The target is the lactose-specific EIIA component of the Staphylococcus aureus PTS system: MNREEVQLLGFEIVAFAGDARSKFLEALTAAQAGDFAKADALIEEGNNCIAEAHRAQTSLLAKEAQGDDIAYSVTMMHGQDHLMTTILLKDLMKHLLEFYKRG

The starting antibody Fv, with heavy (HC) and light (LC) chains each numbered sequentially: VH: QVQLQQSGPRLVRPSQTLSLTCAISGDSITRRVSILSWIRQSPSRGLEWLGRTYNHQSAVNDYAVSVKSRITVNPDTSRNQFTLQLNSVTPEDTALYYCARFRFIYTEGDFEYELYWGQGTLVTVSS VL: QSALTQPASVSGSPGQSITISCTGTSSDIGGFEGFNWYQQHPDKAPKVLLYEENIEASGVSSRFSGSKSGNTASLTISGLQAEDQADYHCSSRDSSNNRVFGGGTKLTVL

Co-folded model of the target and the binder:
């Protein structure tokens, strides 16, 4: 895969991870307002965005495992960082919602 | 199903700005990041890549050296389109202008390539 | 300055195989990568045939195949047909991450 293609995958990961993060933060705002139905819907939307970012990552890993040459891209590395931090936020969402529900 | 439809003037005066629009139907450009490109064709130079945008706020556009000082490519996500602006045109900018969109289509455990071109817009630069 | 060189014209008879070359100059540090091939009929937009030297685009006949050796990509058309008469272009990425096109090859089917 050439650098242009790897950069495109990197931007896709950044975009989907960013959308997921926005949905999770909006879900926390809804939960703070007591609207847990809205919060749950937003978390589902965020999880779908993570799934799309992970699909792009998995496709790149599969190409590497097949022995394809993968061009270096700082954008791809940046995308990996965005995805990992957003997955951490996803893992915390259940605990944060439980905290609001007790209030 | 995905189609690129071009619009813009066919005649532009020297020193003015050439503006072309490429509208995308059958898919939203905001759902997935893609490479949005402009290419032109003339009898003397053949196909000439002008530049691209990744349609992402963090991306830096890339432009051909020959036009880098005069060109801008912008996505317009609200209208599902992207534009070319070429400043300070001369008769040497007379060409058939094409837009193109490249993206990945994800399949089970893999992906495919998708590249479509617009129909072309013949632009003449003359007095 | 880097460029892609294609023969100006090539010809063949129906049923034959022909090959069109696309060679990047050796002066470009980092070489050329991501060779694509396009078919263009008169008064029509180019249509992609192959991505990445040898990956067939959707709906493209298996009569079109590609390869690369060094900075030279090759498009092979087997079982030549009258409708294959067209212009053929290659493109590649140069070391500056910019697309460049070859000069094009006119294929005549005799």
């Amino acid at each position: 895969m050439n650098r242009e293609e790897v950069q495109l995958l990197g931007f896709e990961i950044v975009a989907f991870a960013g959308d997921a993060r926005s949905k999770f933060l909006e879900a926390l705002t809804a939960a703070q307002a007591g609207d847990f139905a809205k919060a749950d819907a937003l978390i589902e939307e965020g999880n779908n965005c993570i799934a799309e970012a992970h699909r792009a990552q998995t496709s790149l890993l599969a190409k590497e495992a097949q022995g394809d040459d993968i061009a270096y891209s700082v954008t791809m590395m940046h995308g990996q960082d965005h995805l990992m931090t957003t997955i951490l936020l996803k893992d915390l969402m259940k605990h944060l919602l439980e905290f609001y529900k007790r209030g | 199903q995905v189609q690129l439809q071009q619009s813009g003037p066919r005649l532009v005066r020297p020193s003015q700005t050439l503006s072309l629009t490429c509208a995308i139907s059958g898919d939203s450009i905001t759902r997935r990041v893609s490479i949005l490109s402009w290419i032109r064709q003339s009898p003397s130079r053949g196909l000439e890549w002008l530049g691209r945008t990744y349609n992402h706020q963090s991306a830096v556009n890339d432009y051909a050296v020959s036009v880098k000082s005069r060109i801008t490519v912008n996505p317009d996500t609200s209208r599902n389109q992207f534009t070319l602006q070429l400043n300070s045109v001369t008769p040497e900018d007379t060409a058939l202008y094409y837009c193109a969109r490249f993206r990945f289509i994800y399949t089970e455990g893999d992906f495919e390539y998708e590249l479509y071109w617009g129909q072309g817009t013949l632009v003449t630069v003359s007095s | 300055q880097s460029a892609l060189t294609q023969p100006a014209s090539v010809s063949g008879s129906p049923g034959q195989s022909i090959t069109i070359s696309c060679t990047g100059t050796s002066s470009d540090i980092g070489g050329f990568e991501g060779f694509n091939w396009y078919q263009q009929h008169p008064d029509k937009a180019p249509k992609v045939l192959l991505y990445e030297e040898n990956i067939e685009a959707s709906g493209v006949s298996s009569r079109f195949s590609g390869s690369k050796s060094g900075n030279t990509a090759s498009l092979t058309i087997s079982g030549l047909q009258a409708e294959d008469q067209a212009d053929y272009h290659c493109s590649s990425r140069d070391s500056s991450n910019n697309r460049v096109f070859g000069g094009g090859t006119k294929l005549t089917v005799l």

All structures and binding effects described here are computed predictions, not experimental measurements.

The first candidate changes HC arginine 32 to isoleucine, LC glutamate 33 to tryptophan and LC arginine 93 to glutamine. The original residues contact target Glu52, Asn2 and Asn2/Glu4, respectively. It scores level with the starting design, which remains the template. LC Trp33 reaches target Asp69 through Ala71, possibly offsetting lost salt bridges.

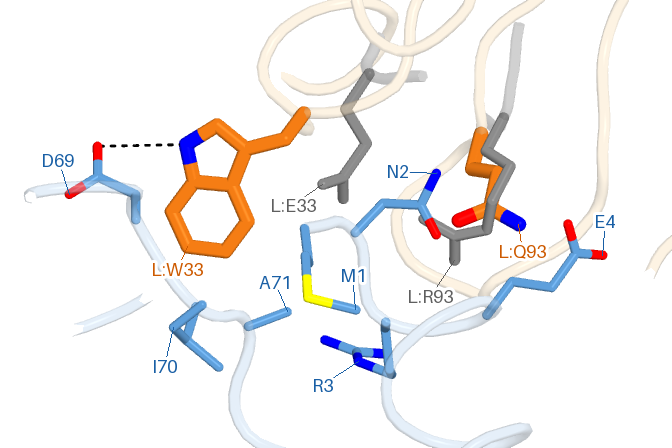
LC glutamate 33 to tryptophan and arginine 93 to glutamine (old gray, new orange) near target Asn2, Glu4 and Asp69 (blue). The close-ups each come from a single predicted structure, whose polar contacts are dashed; the text counts only contacts that most of the models share.

Next, HC serine 34, grazing target Leu8, changes to arginine, while LC glutamate 33 and arginine 93, both against target Asn2, change to tyrosine and leucine. The set is predicted to be tolerated, without benefit, and is not kept. Both LC replacements preserve their packing, suggesting that neither charge is essential here.

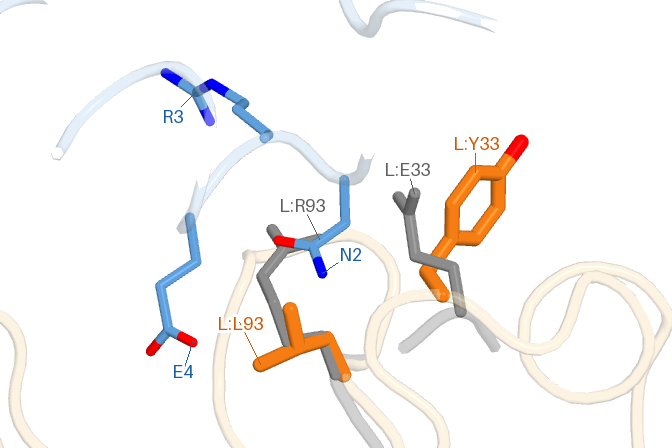
LC arginine 93 to leucine and glutamate 33 to tyrosine, with target Asn2, Arg3 and Glu4.

HC arginine 52 to lysine, HC phenylalanine 102 to arginine and LC asparagine 97 to glutamate alter residues contacting target Glu4, Glu5/Leu8 and Gln7, respectively. This candidate scores far below the template. No reliable pose emerges, so the cause is uncertain, though placing a charge against target Leu8 could be costly.

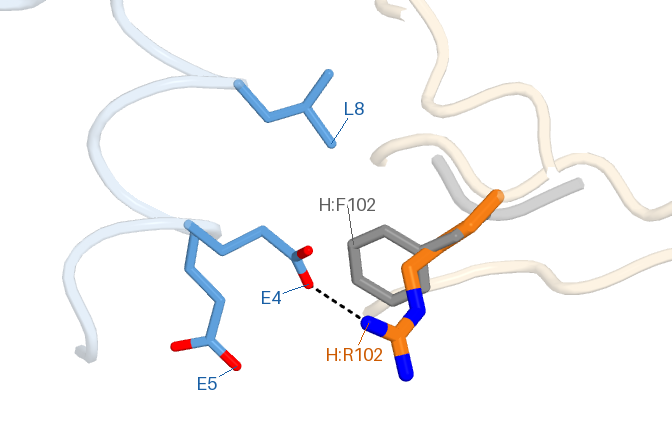
HC phenylalanine 102 to arginine, with target Glu4, Glu5 and Leu8.

HC histidine 56 to proline and phenylalanine 104 to leucine accompany LC arginine 93 to leucine. The histidine touches target Phe11, the phenylalanine Met1, Glu5, Leu8 and Leu9, and the arginine Asn2 and Glu4. The candidate comes out ahead in the prediction and becomes the template. HC Leu104 retains target Glu5 and Leu8, LC Leu93 keeps both partners, and HC Gln57 and Val60 take over target Phe11. This repacking may help, but no change is isolated.

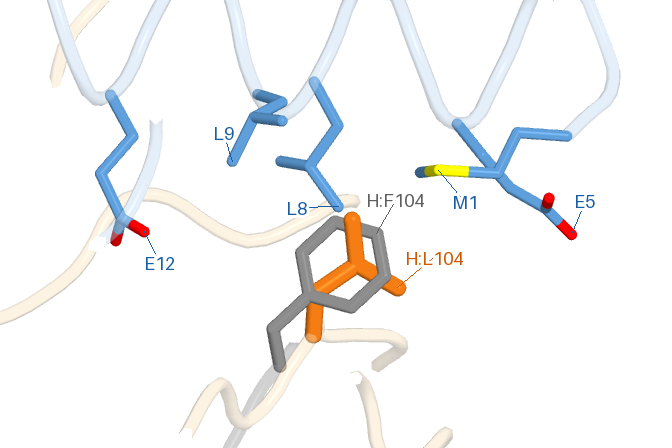
HC phenylalanine 104 to leucine, with target Met1, Glu5, Leu8 and Leu9.

Three HC changes follow: serine 34 to valine, proline 56 to leucine and phenylalanine 111 to isoleucine. The serine grazes target Leu8, the proline lacks a stable partner, and the phenylalanine contacts Met1, Leu9, Ser59, Leu60 and Lys63. Together they are predicted to improve binding and are carried forward. HC Ile111 keeps all those partners except Leu9, while HC Leu56 meets target Phe11, plausibly burying more of that ring.

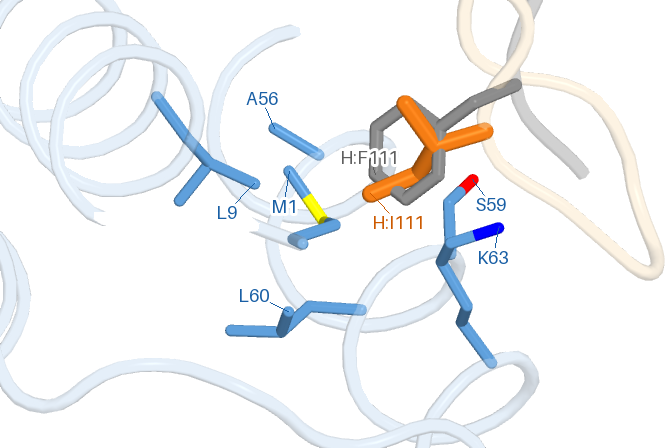
HC phenylalanine 111 to isoleucine, with target Met1, Ser59, Leu60 and Lys63.

Another candidate changes HC arginine 32 to asparagine, HC tyrosine 106 to isoleucine and LC glutamate 52 to histidine. The arginine pairs with target Glu12 and Glu52; the tyrosine hydrogen-bonds to Glu12 amid Leu9, Arg55, Ala56 and Ser59; the glutamate hydrogen-bonds to Asn2. It scores below the template. HC Asn32 offers a hydrogen bond in place of the salt bridges and HC Ile106 loses target Glu12, suggesting that this carboxylate is less well satisfied.

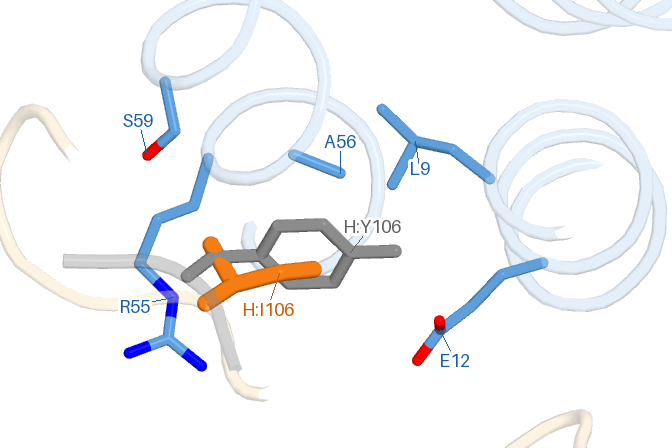
HC tyrosine 106 to isoleucine, with target Leu9, Glu12 and Arg55.

HC tyrosine 113, hydrogen-bonded to target Glu5, changes to arginine, alongside LC glutamate 56 to arginine and asparagine 98 to histidine at positions without stable contacts. Scoring slightly above the template, this candidate replaces it. HC Arg113 forms a salt bridge with target Glu5, a plausible source of the small gain, although the still unengaged LC positions could contribute indirectly.

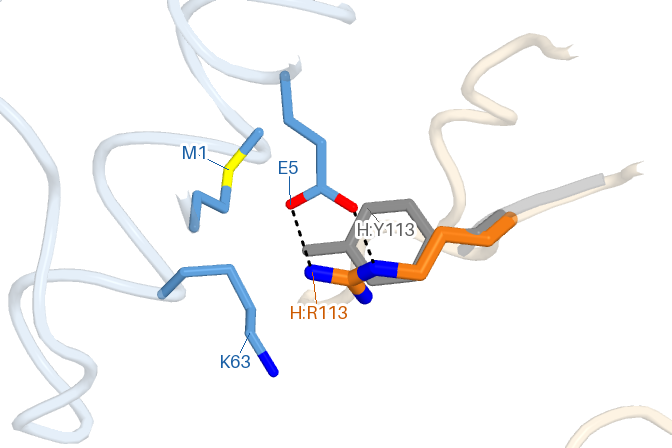
HC tyrosine 113 to arginine, with target Met1, Glu5 and Lys63.

HC valine 34 to tryptophan, tyrosine 54 to valine and tyrosine 106 to isoleucine come next. The valine grazes target Leu8, while the tyrosines hydrogen-bond to Gln7 and Glu12, respectively. The combination is predicted to impair binding. HC Trp34 adds no real packing, HC Val54 retains only target Phe11, and HC Ile106 again loses Glu12. The aliphatic replacements probably lack the tyrosines' reach and hydroxyl chemistry.

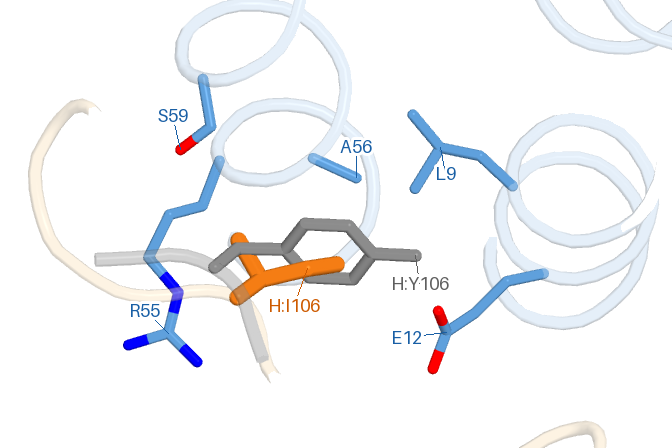
HC tyrosine 106 to isoleucine, with target Glu12, Ala56 and Ser59.

HC arginine 32 to phenylalanine and tyrosine 106 to tryptophan replace partners of target Glu12, while LC glutamate 33 to tyrosine replaces a residue now salt-bridged to target Arg3. The candidate comes out behind in the prediction. HC Trp106 packs broadly without the hydrogen bond, HC Phe32 only skims target Glu12, and LC Tyr33 disengages. Aromatic bulk apparently cannot replace these polar interactions.

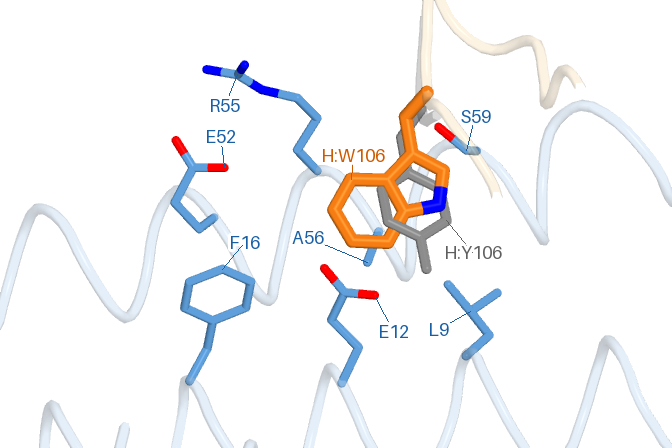
HC tyrosine 106 to tryptophan, with target Leu9, Glu12 and Phe16.

In the HC, valine 33 and isoleucine 35 each change to leucine, and aspartate 110 to glycine. The valine touches target Leu8, Phe11 and Glu12, the isoleucine Glu4 and Leu8, and the aspartate pairs with Lys63. These changes are predicted to be damaging. HC Leu33 loses target Phe11, HC Leu35 loses Leu8, and HC Gly110 trades the salt bridge for a backbone hydrogen bond to Ser59. Beta-branched side chains may fit this helix better, though the lost charge could also matter.

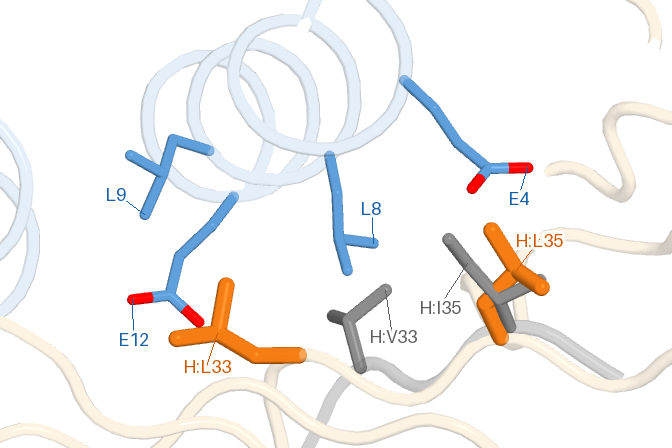
HC valine 33 and isoleucine 35 to leucine near target Glu4, Leu8 and Glu12, with the old binder overlaid on the new pose.

HC tyrosine 106 to aspartate and aspartate 110 to glutamate alter partners of target Glu12 and Lys63, while LC asparagine 97 to leucine alters a residue skimming Arg3, Glu4 and Gln7. The result scores far below the template. The antibody adopts a different pose, with LC Leu97 against target Val74, Thr75 and His78 and HC Glu110 unpaired. Repulsion between HC Asp106 and target Glu12 may disfavor the original arrangement.

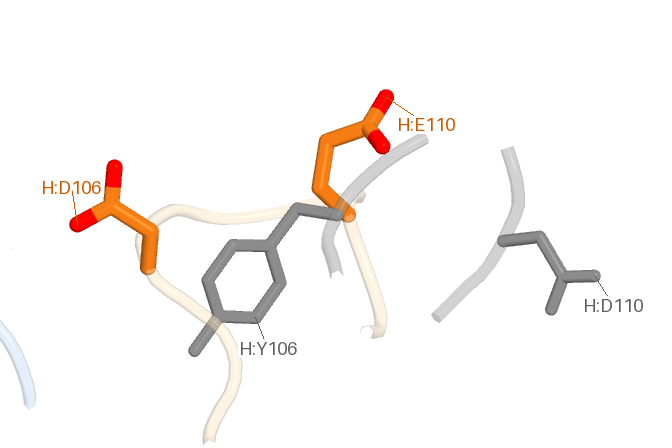
HC tyrosine 106 to aspartate and aspartate 110 to glutamate, with the old binder overlaid on the new pose.

HC serine 58 to asparagine and glutamate 114 to aspartate, both without stable target contacts, join LC glycine 34 to serine, at the edge of target Asn2. Predicted binding is essentially unchanged, and the template stays. LC Ser34 gains a hydrogen bond to that asparagine, perhaps balanced by packing lost elsewhere.

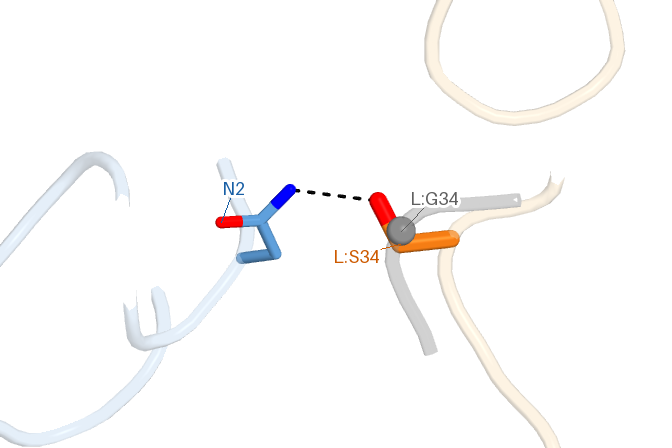
LC glycine 34 to serine, with target Asn2.

The next changes are HC arginine 31 to tyrosine, HC arginine 113 to phenylalanine and LC glutamate 52 to valine. The arginines form salt bridges with target Asp19 and Glu5, and the glutamate hydrogen-bonds to Asn2. This set is predicted to impair binding severely. HC Phe113 still rests against target Glu5, but the other replacements make only glancing contact. Losing these polar links together probably explains the drop.

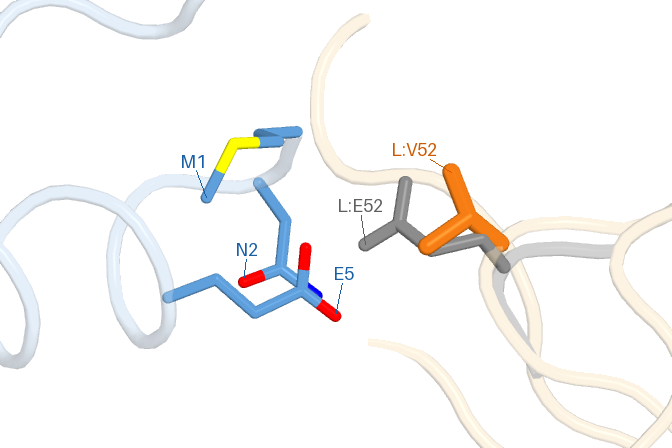
LC glutamate 52 to valine, with target Met1, Asn2 and Glu5.

HC tyrosine 106 to methionine, LC glutamate 52 to histidine and LC leucine 93 to tyrosine replace partners of target Glu12, Asn2/Glu5 and Asn2/Glu4, respectively. In the prediction, the candidate falls behind. LC His52 and Tyr93 hydrogen-bond to target Glu5 and Glu4, but HC Met106 loses Glu12, as does the backbone hydrogen bond of HC Val33. The new bonds seem insufficient compensation.

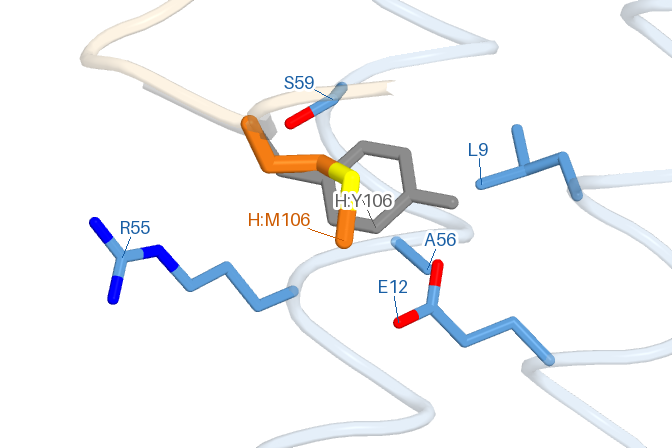
HC tyrosine 106 to methionine, with target Leu9, Glu12 and Arg55.

HC arginine 32 and isoleucine 35 each change to asparagine, and LC glutamate 33 to aspartate. Their existing partners include target Glu12/Glu52, Glu4/Leu8 and Arg3, respectively. The combination scores below the template. The asparagines hydrogen-bond to target Glu12 and Glu4, but salt bridges and Leu8 packing disappear, and LC Asp33 appears too short to hold target Arg3.

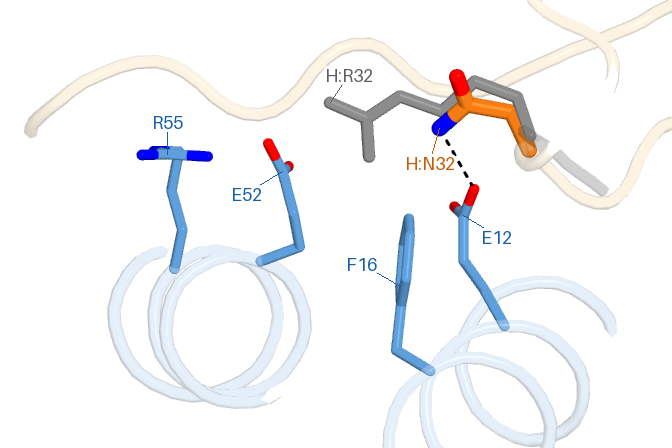
HC arginine 32 to asparagine, with target Glu12, Phe16 and Glu52.

HC arginine 31 to lysine, alanine 59 to proline and aspartate 110 to threonine are combined. The arginine pairs with target Asp19 and the aspartate with Lys63; the alanine has no stable partner. The set is predicted to be damaging. HC Lys31 and Thr110 merely brush target Phe16 and Ser59, and HC Pro59 stays unengaged. The lost salt bridges are a likely cause.

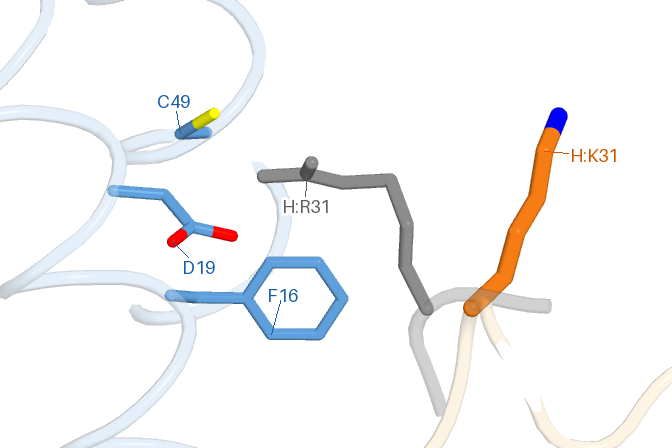
HC arginine 31 to lysine, with target Phe16 and Asp19.

The best design is the seventh candidate, which scores far above the start and carries HC Val34, Leu56, Leu104, Ile111 and Arg113 with LC Arg56, Leu93 and His98: VH: QVQLQQSGPRLVRPSQTLSLTCAISGDSITRRVVILSWIRQSPSRGLEWLGRTYNLQSAVNDYAVSVKSRITVNPDTSRNQFTLQLNSVTPEDTALYYCARFRLIYTEGDIERELYWGQGTLVTVSS VL: QSALTQPASVSGSPGQSITISCTGTSSDIGGFEGFNWYQQHPDKAPKVLLYEENIRASGVSSRFSGSKSGNTASLTISGLQAEDQADYHCSSLDSSNHRVFGGGTKLTVL

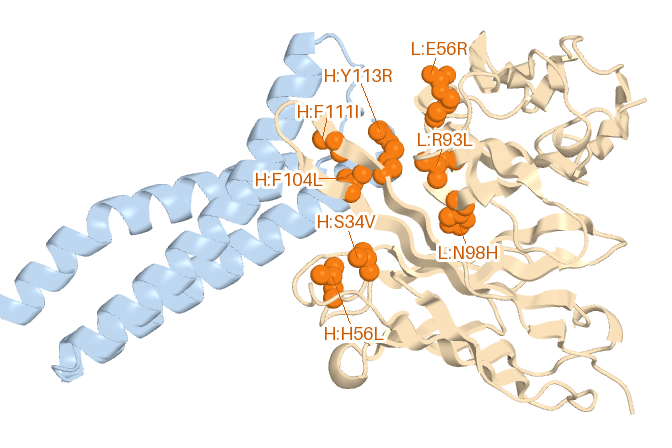
The final complex, with the target pale blue, the binder pale orange and side chains differing from the start as orange spheres.

The predictions favor a hydrophobic center ringed by matched charges. HC Val33, Ile35, Tyr54, Leu56, Val60, Phe102 and Leu104 cover target Leu8, Leu9 and Phe11, while HC Ile111 lies against Met1, Ser59 and Lys63. Tyrosine appears best at HC 106, combining packing with a hydrogen bond to target Glu12; every candidate replacing it scores lower, although each also carries other changes.

Around this center, the predictions favor arginines facing target acids: HC 31 at Asp19, HC 32 at Glu12 and Glu52, HC 113 at Glu5, and HC 52 and LC 99 at Glu4. Acidic HC Asp110, LC Glu33 and LC Glu52 suit target Lys63, Arg3 and Asn2, respectively. Combinations that put charge at HC 102 or 106, thin the packing on target Leu8, or remove several polar links at once are disfavored, and even conservative exchanges, such as arginine to lysine or isoleucine to leucine, can forfeit a modelled contact.